# Fitting a minibinder to a bacterial HEPN domain

This site on a bacterial HEPN domain-containing protein mixes aromatic and aliphatic side chains with acidic and basic ones. The problem is to cover the greasy surface without stripping water from charges that then have no partner.

Target sequence: MDIQKVKNYWLEEAEDDLRVMYHLFESRDYSYALFFGHLTAEKILKALYVVRNKEHAPYSHNLERVAVLSGIELTDDMSSQLEKISRYNIESRYPDDMREFRKLCTEEFTQNEISQIEEIFKWVRSMLI

Starting binder, 78 residues: MKYTQEEKDEIFELLRELAEKLKENHPEIYTHSTVSSIIAESYRAFIAAGGPHDRAIKYLGAMIEAADELAEIFNELN

All structures and binding effects here come from a prediction model, not from laboratory measurements. Each candidate edits the best design so far, called the parent. Residues belong to the binder unless introduced as the target's.

## 1. T34S+S36Q+A49L+L60I

T34 rests on target Y59, and L60 on target Y32 and F36. S36 touches target F35 and L39 and hydrogen-bonds to target N89, while A49 has no steady partner.

Predicted affinity falls sharply. Q36 reaches target E91 but lacks the hydrogen bond, and A67 leaves target I90. Those losses may matter, though four simultaneous edits obscure the cause.

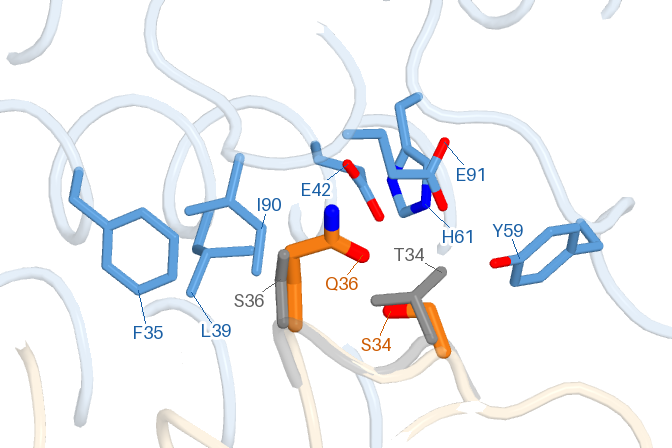
S36Q and T34S near target F35, Y59 and E91, with old side chains gray, new ones orange and target residues blue. Dashes in these pictures mark polar contacts in a single prediction; some don't hold up in repeat predictions, and the text doesn't count them.

## 2. I39L+G61V

I39 in helix 3 lies against target F35, and G61 in helix 4 grazes target Y32. The modelled interface deteriorates badly, leaving no reliable pose. Altered branching or added bulk could disturb packing over these rings.

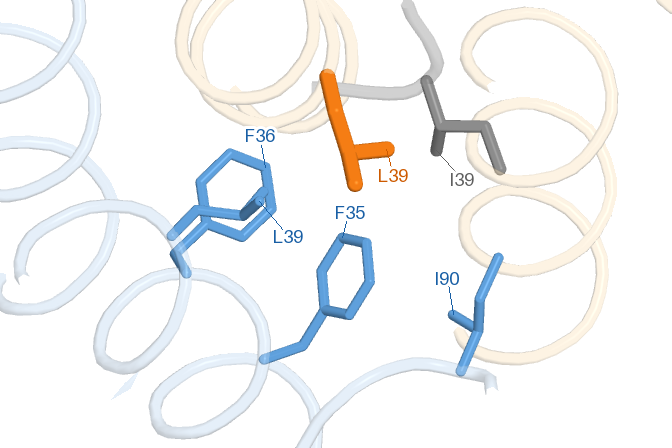
I39L overlaid on the parent's pose, near target F35, F36 and L39.

## 3. E28D+R44Y

E28 pairs with target K5 and touches target H56, while R44 forms salt bridges with target E13 and D17. Predicted binding is greatly reduced, and the binder cannot be placed confidently. Tyrosine cannot replace arginine's charge, a plausible cost, but the shorter D28 may contribute.

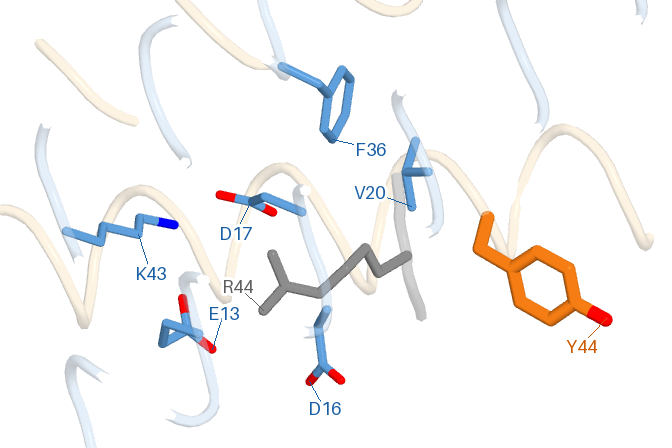
R44Y overlaid on the parent's pose, near target E13, D16 and D17.

## 4. E28M+S36L+F74H

These edits replace the acid paired with target K5, the hydroxyl bonded to target N89, and a ring brushing target Y59. Predicted affinity is far lower, with no dependable pose. Removing both polar interactions is one possible reason.

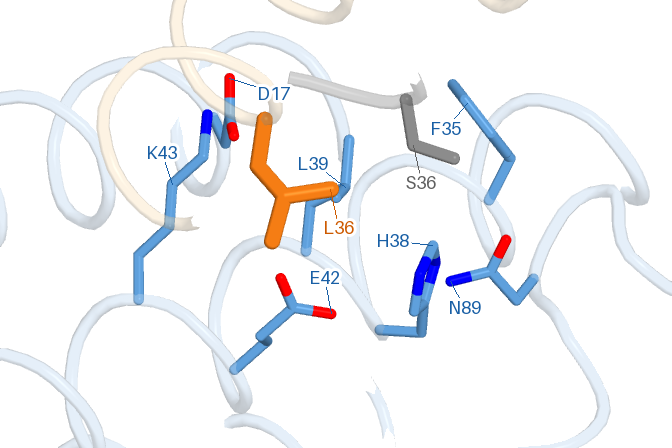
S36L superimposed on the parent's pose, beside target F35, L39 and N89.

## 5. V35M+S36H+H53F+I57N

V35 has no steady contact. S36 and H53 hydrogen-bond to target N89 and D29 respectively, and I57 leans on target D29 and Y32.

Predicted binding is reduced. H36 keeps its bond and N57 gains one to target D29, but F53 makes no lasting contact, and positions 57 and 67 lose their packing. Helix 4 probably grips less well.

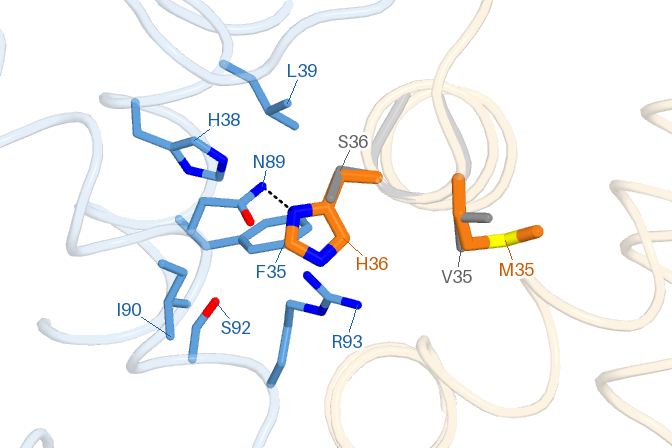
S36H and V35M with target F35, N89 and R93.

## 6. S37D+E41I+G51A+I64L

S37 skims target L39, E42 and K43, and E41 sits near the like-charged target E13. G51 is a loop residue without steady contact, and I64 touches target Y32 and I90.

Predicted affinity rises, and all four edits carry forward. L64 adds target F35 to its contacts, and I41 removes a likely repulsion. These gains may outweigh placing D37 near target E42 and losing the bond from H32 to the backbone of target A57.

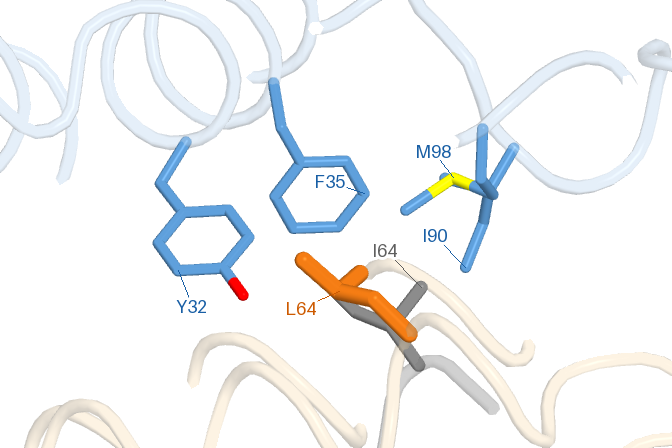
I64L among target Y32, F35 and I90.

## 7. D37K+R44K+H53Q

D37 neighbours target E42, R44 bridges target E13 and D17, and H53 bonds to target D29. The modelled interface deteriorates severely, and no convincing pose emerges. Lysine preserves the charge at 44, so arginine's broad hydrogen-bonding head may matter, although either other edit could be responsible.

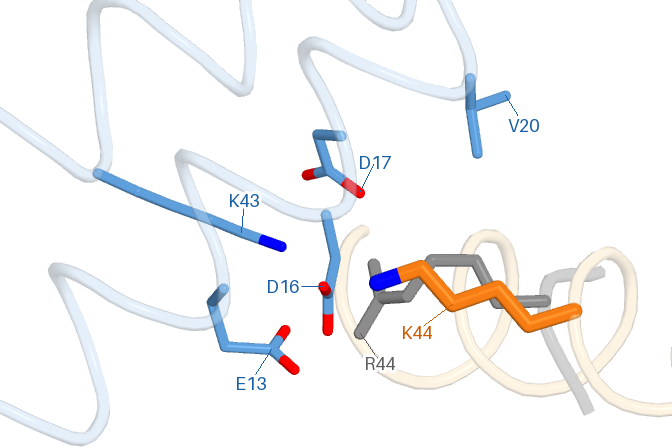
R44K overlaid on the parent's pose, beside target E13, D16 and D17.

## 8. A40V+Y43A+L60M

All three original residues contact target F36, and Y43 also reaches target V20. Predicted affinity falls steeply, with the binder's placement uncertain. Reshaping so much around one ring likely spoils the fit.

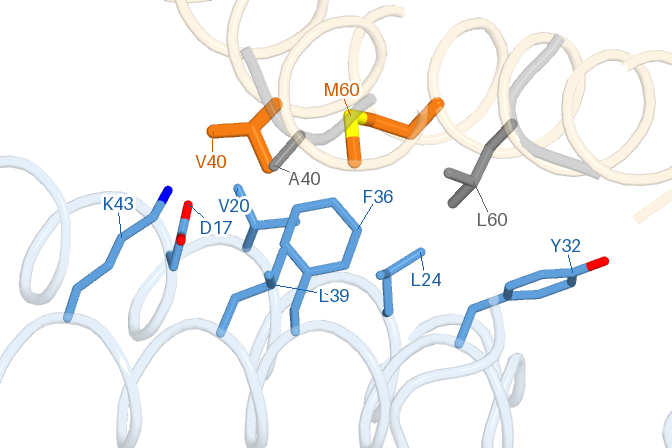
A40V and L60M around target Y32, F36 and L39.

## 9. N25E+Y43H+G61H

N25 has no steady partner, Y43 covers target V20 and F36, and G61 only brushes target Y32.

The modelled interface improves, making this the parent. H43 retains target F36, while H61 hydrogen-bonds to target Y32 and touches target M98. Elsewhere, L22 meets target Y9 and H53 meets target S27. The new hydrogen bond is an appealing explanation, but it is not tested alone.

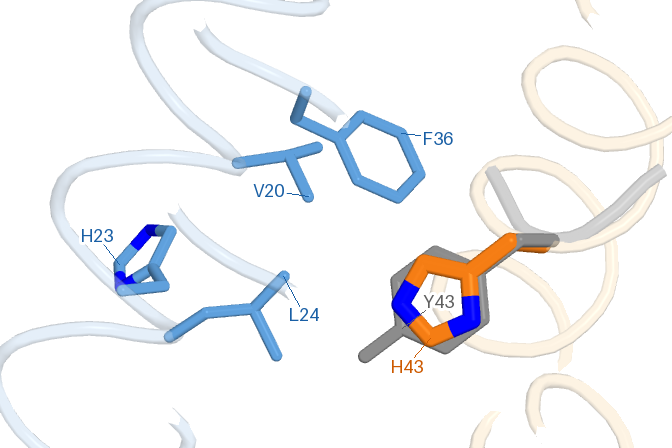
Y43H beside target V20 and F36.

## 10. T34K+V35R+I41H+L60I

T34 sits against target Y59 and H61, and L60 against target Y32 and F36. I41 grazes target Y9 and E13, and V35 lacks steady contact.

Predicted binding is much reduced, without a trustworthy pose. Adjacent long cations may be hard to accommodate. L60I also appears in candidate 1, so branching near the backbone there is another suspect.

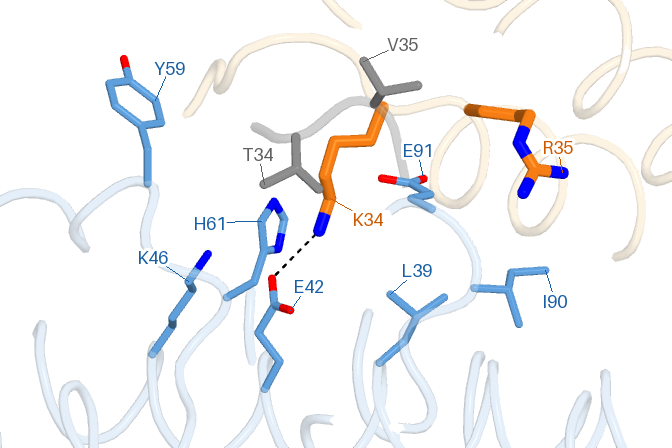
T34K and V35R near target Y59, H61 and E91.

## 11. R44K+I57N+H61R

R44 pairs with target E13 and D17, while I57 and the binder's H61 both engage target Y32. Predicted affinity is much lower, and the pose is unresolved. The edits plausibly weaken the acidic and aromatic attachment points together.

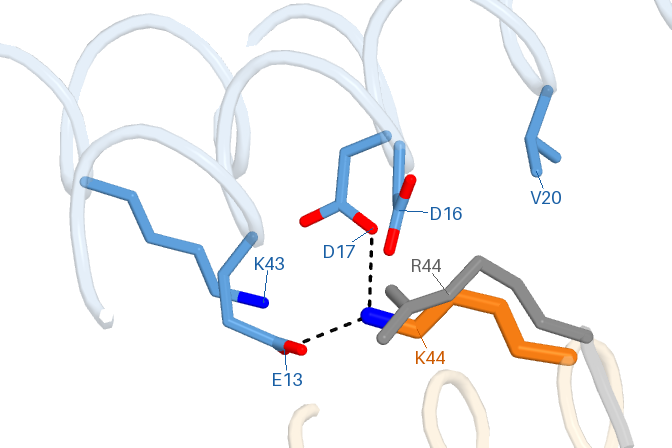
R44K with target E13, D17 and V20.

## 12. E28T+S36K+H61M

E28 touches target H56, S36 bonds to target N89, and the binder's H61 bonds to target Y32.

Predicted binding is essentially unchanged, so the parent stays. T28 hydrogen-bonds to target H56. K36 keeps the bond to target N89, adds one to the backbone of target I90, and pairs with target E91. M61 contacts target Y32 without a hydrogen bond, so gains and losses may cancel.

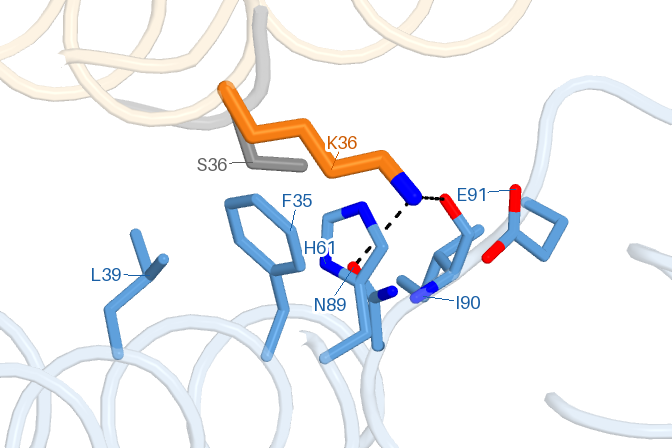
S36K beside target F35, N89, I90 and E91.

## 13. A40F+I57N+L64V+E65W

A40 meets target F36, I57 and L64 share target Y32, and E65 touches target P95. The modelled interface deteriorates drastically, giving no credible pose. Crowding at 40 or 65 and thinner packing at 57 or 64 are all possible causes.

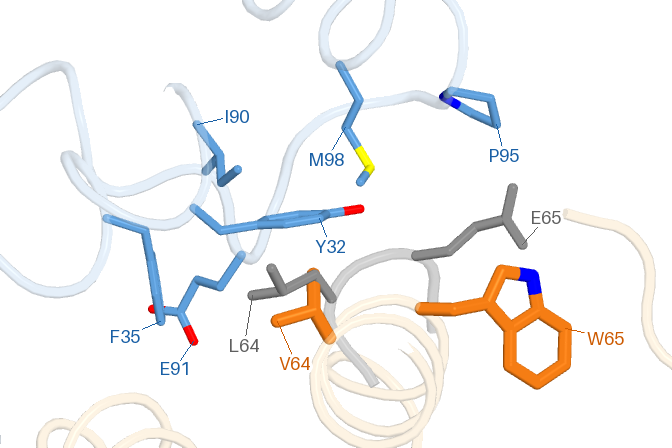
L64V and E65W placed on the parent's pose, near target Y32, F35 and P95.

## 14. A40G+L64F

A40 lies against target F36, and L64 against target Y32 and F35. Predicted affinity falls a long way. F64 adds target I90 and M98, but G40 hardly reaches target F36, and L22 leaves target Y9. Glycine may loosen helix 3, or the larger ring may shift the binder.

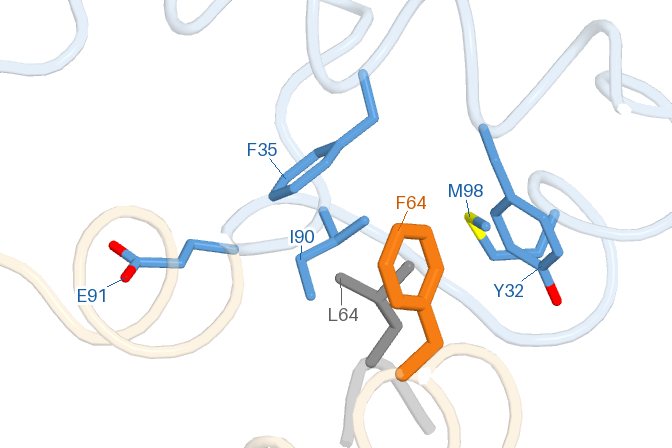
L64F among target Y32, F35, I90 and M98.

## 15. S33Y+T34Q

In the loop before helix 3, S33 skims target W10 and Y59, and T34 rests on target Y59 and H61.

Predicted binding is reduced. Y33 hydrogen-bonds to target Y9, and Q34 to target K46, H61 and the S60 backbone. However, L22 and E28 lose their packing and S36 loses its bond to target N89, suggesting that the loop gains contacts at other residues' expense.

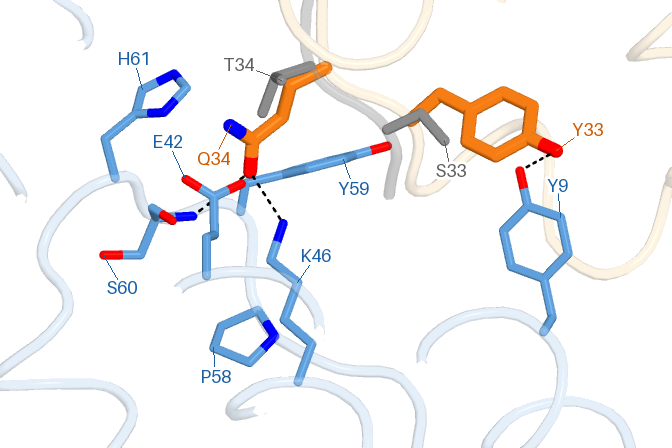
T34Q and S33Y near target Y9, K46, Y59 and H61.

## 16. I41A+E65Y

I41 lightly contacts target Y9 and E13, and E65 touches target P95. Predicted affinity is lower. Y65 adds target M98, while A41 loses steady contact. Even light coverage at 41 may be useful, though the contacts do not settle it.

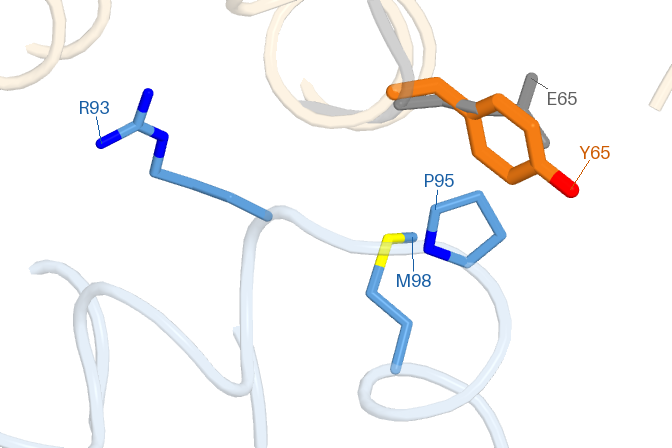
E65Y beside target R93, P95 and M98.

## 17. L15A+F46Y

Neither L15 in helix 1 nor F46 in helix 3 steadily touches the target. Predicted binding is improved, and both edits are kept. The replacements also lack steady contacts, but S36 now touches target E91 and D37 pairs with target K43. An indirect adjustment of the helices is possible, since no direct contact explains the gain.

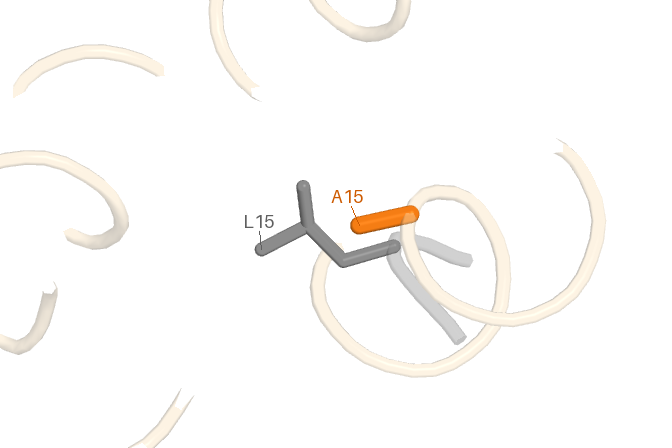
L15A, with no target residue close enough to draw.

## The resulting design and its lessons

Candidate 17 is the best overall, with far higher predicted affinity than the start. It carries L15A+N25E+S37D+E41I+Y43H+F46Y+G51A+G61H+I64L.

Final sequence: MKYTQEEKDEIFELARELAEKLKEEHPEIYTHSTVSDIIAISHRAYIAAGAPHDRAIKYLHAMLEAADELAEIFNELN

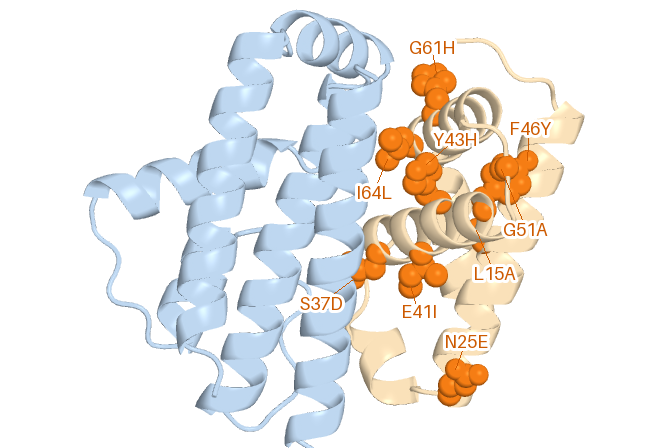
The final complex, with the target pale blue, the binder pale orange and side chains changed from the start as orange spheres.

No edit is tested alone, so individual preferences remain inferences. Over target Y32, F35 and F36, the predictions favor a small A40 and aliphatic I57, L60 and L64, bordered by histidines at 43, 53 and 61. They favor arginine at 44 against target E13, D16 and D17, with an uncharged isoleucine nearby at 41.

Position 36 seems to suit a hydrogen-bond donor for target N89 and E91, with serine retained and lysine tolerated. L22, E28, I29, H32 and T34 extend the interface over target Y9, H56 and Y59.

The predictions discourage replacing R44, making 57 polar, reshaping 40 or 60, and gaining new contacts at the cost of established ones.